# A helical minibinder on a PemK-like toxin

The surface this binder covers runs from a loop rich in polar and basic residues, across hydrophobic strands, to a cluster of aromatic rings. It belongs to a PemK-like, MazF-like toxin of a type II toxin-antitoxin system from Pedobacter. All the structures and binding effects we discuss are computed, and experiments would be needed to confirm them.

Target: MNNPNIEANKGDILWSNNNLNKSGRTAHYMVFMKPYDKHYFVGAMITHSKKFDNLPLEESYLKKTDSFGKGHKVVYDNSLVVSQPLFKKLDWQPFEKVGELTAEGIAFIEKHILGSAPGFYYDNV

Starting binder: SKSIVELLEEAADNGESALDIVKIMYEGVEAASVEDIDDAIEAMELLISIMEEIDESGEEEVTPEDKELMNELFKLTAKLIAEKNKEYVRLRQ

Our 93-residue binder makes contact mainly through its third and fourth helices. Helix 3 lays I48 against the target's M45, F52 and V82, while its acidic residues meet the target's R25, H28, K51 and K88. Helix 4 stretches from the target's F52 to its aromatic cluster of Y36, Y40, F87, F120 and Y121. Every substitution is in the binder, and each mutant is built from the best design so far and compared with it.

## I37M/E42S/F74Y

We begin with I37M/E42S/F74Y, which brings a large predicted loss. In the starting design, helix 3 rests I37 on the target's Y40 and F87 and pairs E42 with its K89, while F74 in helix 4 covers the target's F52, D53 and V82. Serine gives up a charge, and tyrosine adds a hydroxyl beside hydrophobic residues. The mutant has no reliable placement on the target, so we cannot tell which substitution matters.

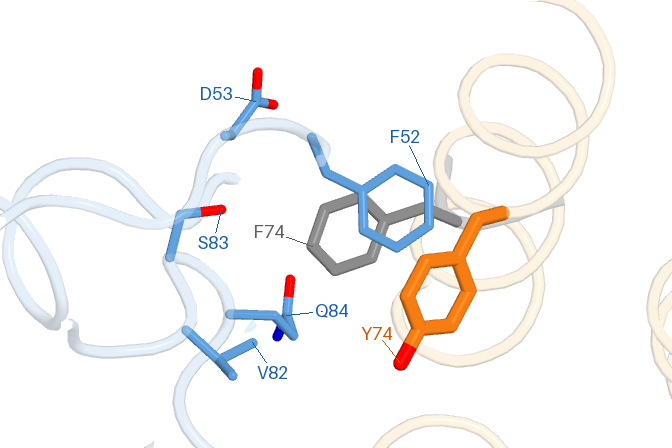
F74Y overlaid on the earlier pose near target F52, D53 and V82, with the old side chain gray, the new one orange and target residues blue. The close-ups each come from a single predicted structure, whose polar contacts are dashed; the text goes by what most predictions agree on, which may be fewer bonds.

## L46V

With L46V, the modelled interface improves. Leucine at this helix 3 position leans on the target's R25, whereas the shorter valine meets its N21 and S23. The target's K22 also gains a salt bridge from binder E9 and a backbone hydrogen bond from binder E42. A smaller side chain may let this loop settle more closely. We carry V46 forward.

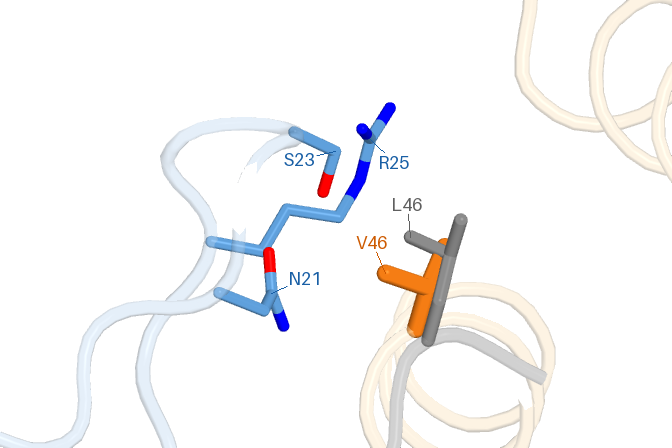
L46V beside target N21, S23 and R25.

## I21F/E42Y/F74Y

The mutant I21F/E42Y/F74Y comes out far behind in the prediction. Beforehand, I21 in helix 2 only grazes the target's R25, E42 lies against its N21 and K22, and F74 sits on its F52 and V82. No dependable complex emerges. F74Y recurs here, which makes its hydroxyl a suspect, but once again position 42 changes with it.

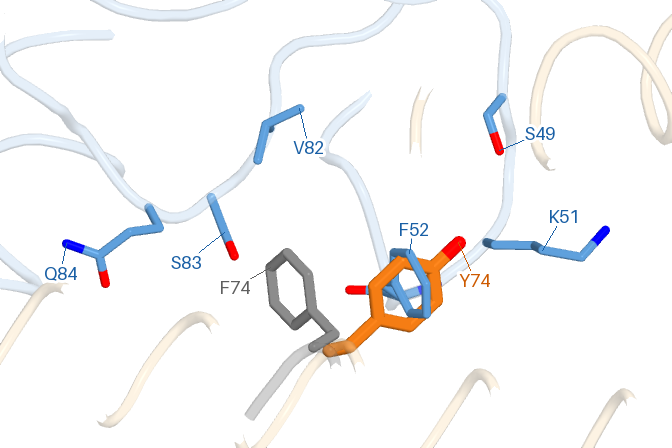
F74Y overlaid on the earlier pose near target F52, V82 and Q84.

## V62S

V62S produces a large predicted loss. This loop valine has no lasting contact with the target, yet the serine touches the target's K51 and F52 in a different binding pose. Perhaps valine helps hold the binder's own loop and helices in place. A new contact, then, need not mean a better complex.

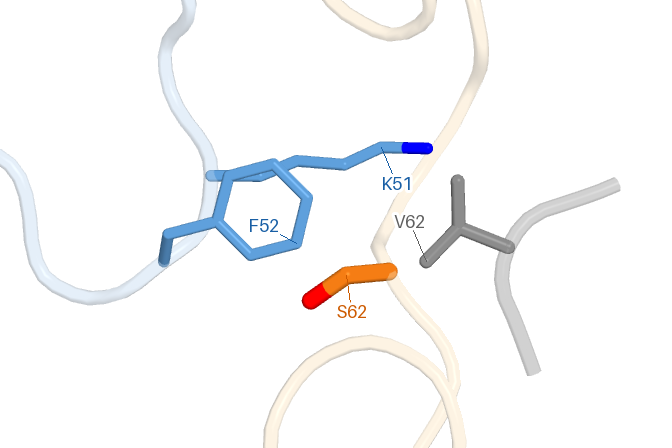
V62S near target K51 and F52, with the old binder overlaid on the new pose.

## S49N/A78K/V89N

For S49N/A78K/V89N, the modelled interface deteriorates. In helix 3, N49 keeps serine's contacts with the target's R25 and T26 and adds a hydrogen bond to its N21. In helix 4, K78 reaches beyond the target's Q84 to bond with D53 and S83, and N89 replaces valine's packing on target Y36 with a hydrogen bond. Binder I41 loses touch with target K89. The added polar bonds may not repay the cost of shedding water, although we cannot single out one substitution.

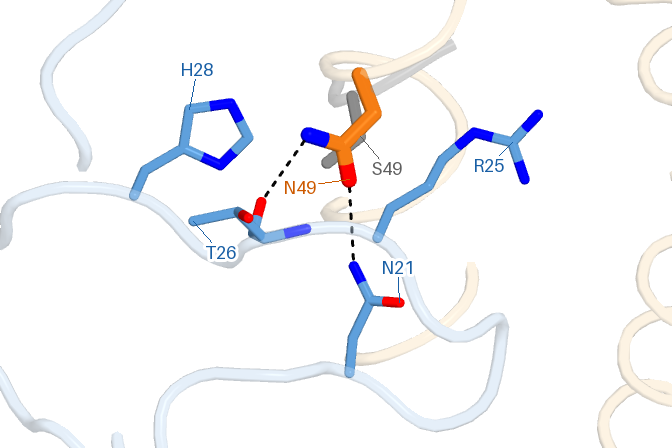
S49N beside target N21, R25, T26 and H28.

## E60D

E60D comes out behind in the prediction. It shortens an acidic side chain in a binder loop, and neither version touches the target consistently. The contacts do not explain this result.

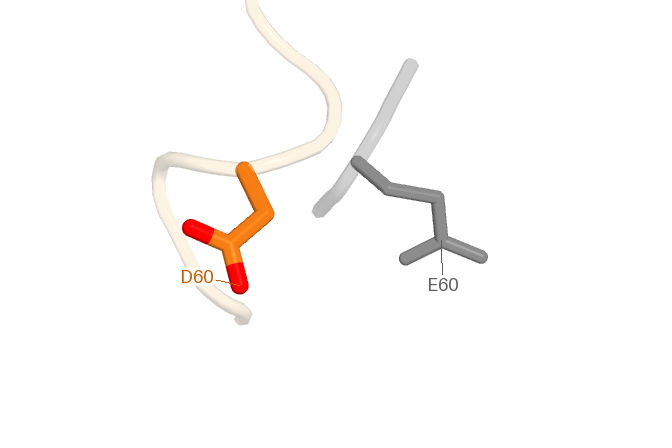
E60D, with no target residue close enough to be drawn.

## E60D/K79A/N85L

E60D/K79A/N85L gives a predicted gain. In helix 4, N85 lies on the target's F87 and F120; leucine instead nestles among its Y36, Y40 and F87, a natural setting for a hydrocarbon side chain. K79 has no steady partner, but A79 makes a backbone hydrogen bond with target Y121. D60 just brushes target K51.

The pose shifts too: binder V22 reaches target F52, and binder E9 trades target K22 for S23 and R25. Since E60D alone is unfavorable, the helix 4 substitutions probably supply the benefit, though we cannot separate them. All three go forward alongside V46.

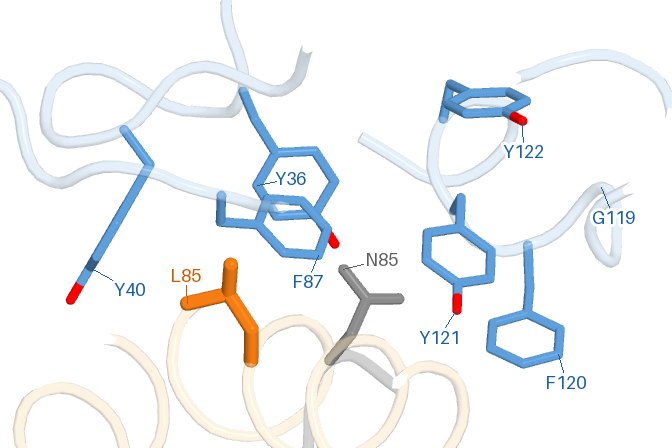
N85L among target Y36, Y40, F87 and F120.

## A78V

A78V leaves the prediction essentially level. Both residues touch the target's Q84 from helix 4, while alanine's backbone hydrogen bond with target Y121 disappears. There seems to be room for valine but no reward for it, so we keep alanine.

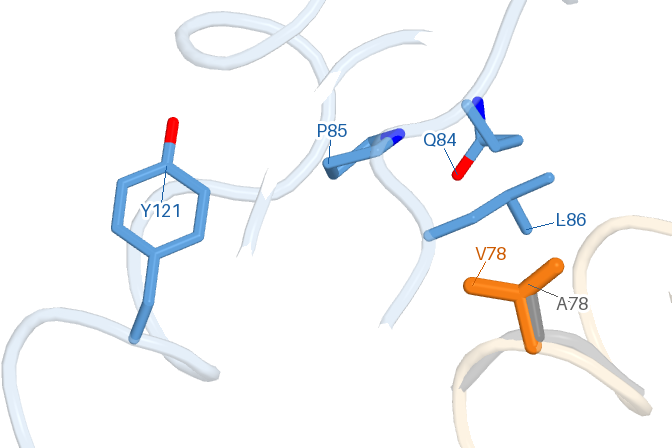
A78V near target Q84, L86 and Y121.

## R92K

R92K makes no real difference to predicted binding. Near the end of helix 4, arginine only skims the target's H39, and lysine finds no regular partner. Elsewhere, binder D13 takes over from E9 in pairing with target R25. Position 92 appears peripheral in this pose, and arginine stays.

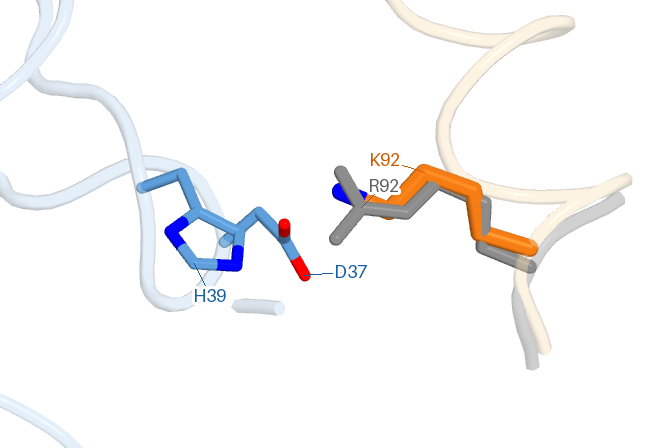
R92K near target D37 and H39.

## I41V

With I41V, the modelled interface holds steady. Isoleucine in helix 3 spans the target's Y40 and F87; valine, one carbon smaller, keeps only F87. Binder I81 also reaches that ring now, which may compensate. We retain isoleucine.

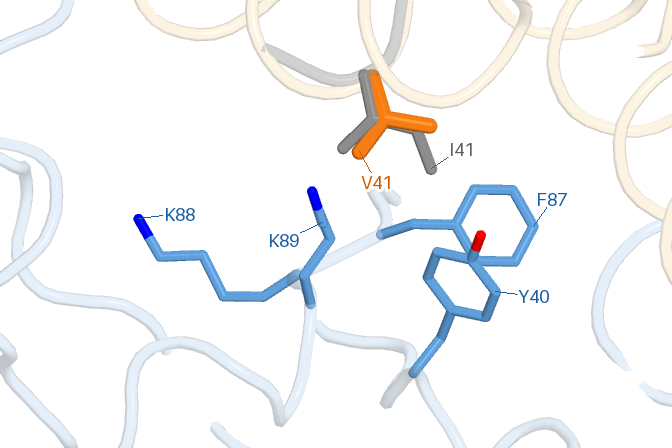
I41V beside target Y40 and F87.

## A82P/L85W/V89R

The modelled interface deteriorates sharply with A82P/L85W/V89R, all in helix 4. A82 fits against the target's F87, F120 and Y121, and proline loses that packing. W85 keeps the target's Y36 and F87 but exchanges Y40 for F120, while R89 gives up valine's contact with target D37. The pose shifts, pulling binder E9 and V22 off their partners. Proline could distort the helix and tryptophan could crowd the site, but their effects are entangled.

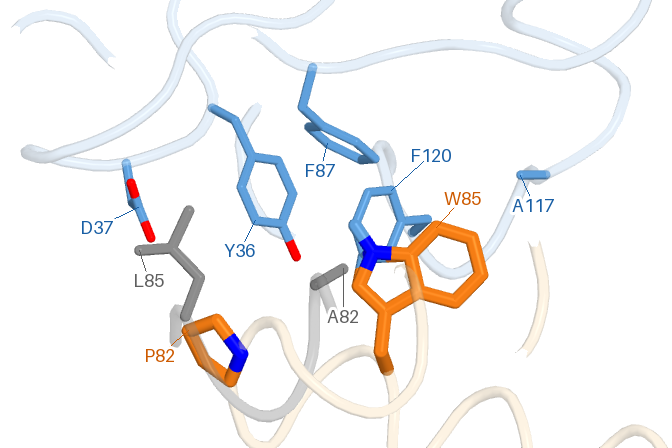
L85W and A82P near target Y36, F87 and F120, with the old binder overlaid on the new pose.

## L85M

L85M comes out about even in the prediction. Methionine touches the same target rings as leucine, Y36, Y40 and F87, with some reshuffling of neighboring contacts. This suggests that the site accepts either medium-sized hydrophobic side chain. Leucine remains.

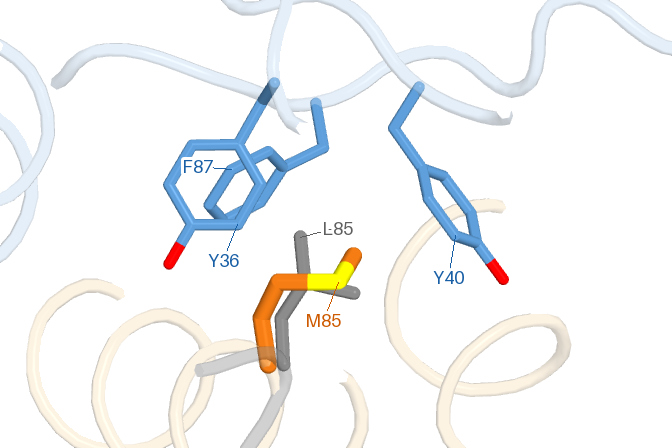
L85M among target Y36, Y40 and F87.

## Q93R

Predicted binding is much the same with Q93R. At the binder's very last position, glutamine grazes the target's D37 and arginine grazes its V125. Neither seems engaged enough to matter, and we keep glutamine.

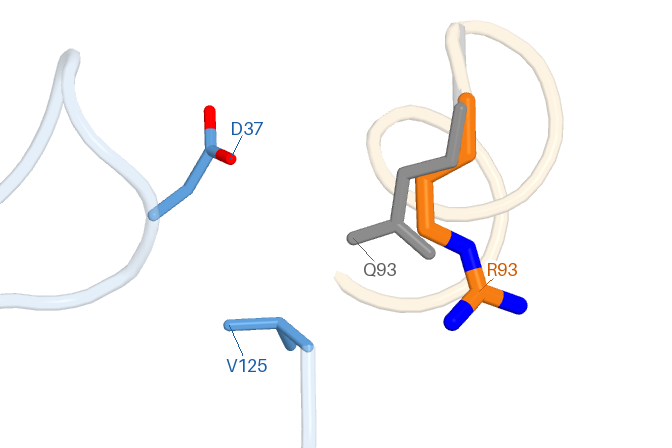
Q93R near target D37 and V125.

## A82L

A82L on its own causes a large predicted loss. Alanine's methyl group sits against the target's F87, F120 and Y121, and with leucine there is no convincing pose. The likely reason is space: helix 4 passes too close to these rings for a larger side chain. The earlier proline mutant is also consistent with a snug site on an intact helix.

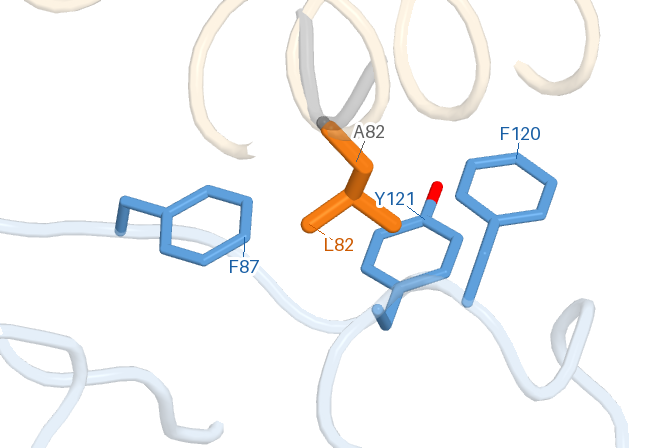
A82L overlaid on the earlier pose beside target F87, F120 and Y121.

## I50Q/E52R/A79T

I50Q/E52R/A79T falls far behind in the prediction. In the best design so far, I50 in helix 3 hardly meets the target's R25, but E52 hydrogen-bonds to its H28 and T47, and A79 bonds through the backbone with its Y121. The mutant cannot be placed with confidence. Swapping a carboxylate for a long positive side chain plausibly breaks the network at position 52, though the other substitutions may contribute.

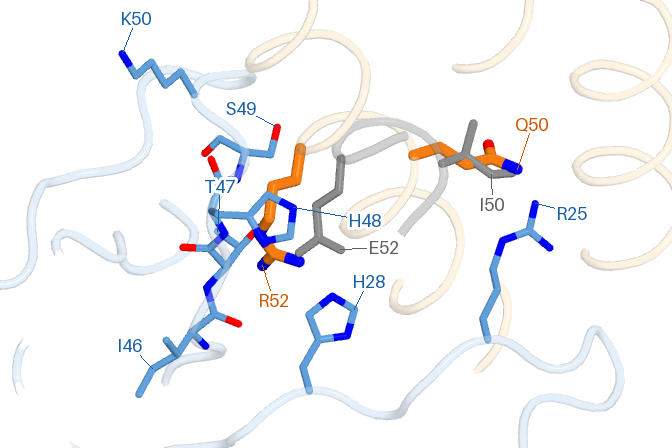
E52R and I50Q overlaid on the earlier pose near target R25, H28 and T47.

## E42M/S49D/A78S

E42M/S49D/A78S yields neither a clear predicted gain nor a loss. E42 now only brushes the target's loop from L20 to K22, and methionine finds target W92 instead. D49 adds a salt bridge to serine's contact with target R25. S78 hydrogen-bonds to target Q84 but lacks alanine's bond with Y121. These reasonable pairings may be minor or may offset one another, and none is carried forward.

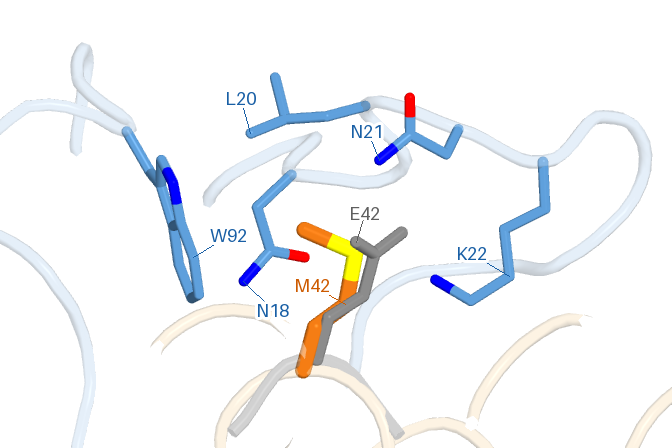
E42M near target L20, N21, K22 and W92.

## F74A/L85E/R92N

With F74A/L85E/R92N, we see a large predicted loss. Alanine removes the ring covering the target's F52, V82 and Q84, and glutamate puts a charge where leucine meets its Y36, Y40 and F87. No trustworthy pose results. Since R92 scarcely reaches target H39, the two hydrophobic positions are the likelier causes, though neither is isolated here.

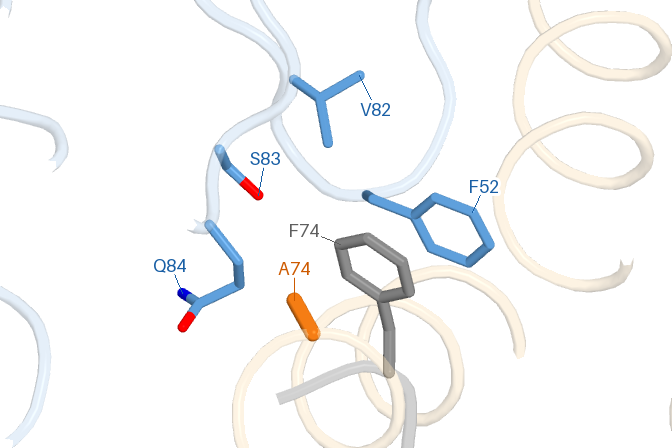
F74A overlaid on the earlier pose near target F52, V82 and Q84.

## The resulting design

The best design overall is L46V/E60D/K79A/N85L. It has a confidently modelled interface and comes out far ahead of the starting binder in the prediction.

Final binder: SKSIVELLEEAADNGESALDIVKIMYEGVEAASVEDIDDAIEAMEVLISIMEEIDESGEDEVTPEDKELMNELFKLTAALIAEKLKEYVRLRQ

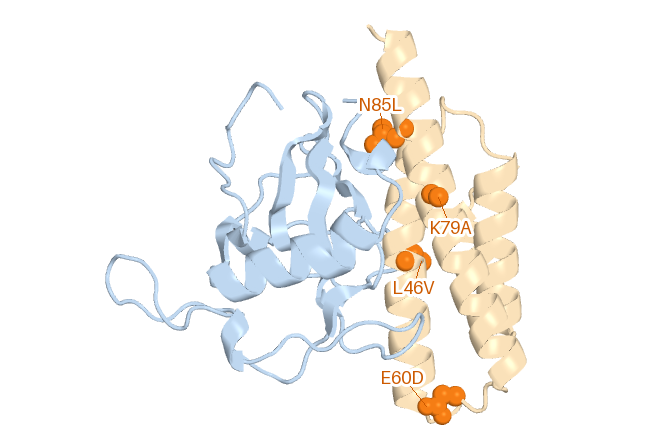
The whole final complex, with the target pale blue, the binder pale orange and the side chains that differ from the start as orange spheres.

## What this target wants

At the target's aromatic cluster, the predictions favor a close hydrophobic fit: alanine at binder position 82, leucine or methionine at 85, and isoleucine or valine at 41. Alanine at 79 accompanies that arrangement, although its benefit is never tested alone. In the middle, binder M44, I48, M51, M70 and F74 cover the target's hydrophobic patch formed by M45, F52, V82 and L86. Every mutant that replaces F74 fares badly in the models, always in company with other substitutions.

Along the polar edge, the modelled interface relies on acidic residues in helix 3: binder E45 with target H28 and K88, E52 with H28 and T47, E53 with R25, and D55 with K51. Beside the target's N21 and S23, the predictions prefer valine to leucine at binder position 46.

They argue against bulk at binder position 82 and serine at 62, and, less directly, against proline in helix 4, a charge at 85 or a charge reversal at 52. Extra polar bonds at the rim and substitutions at the binder's tail bring no predicted gain in these mutants.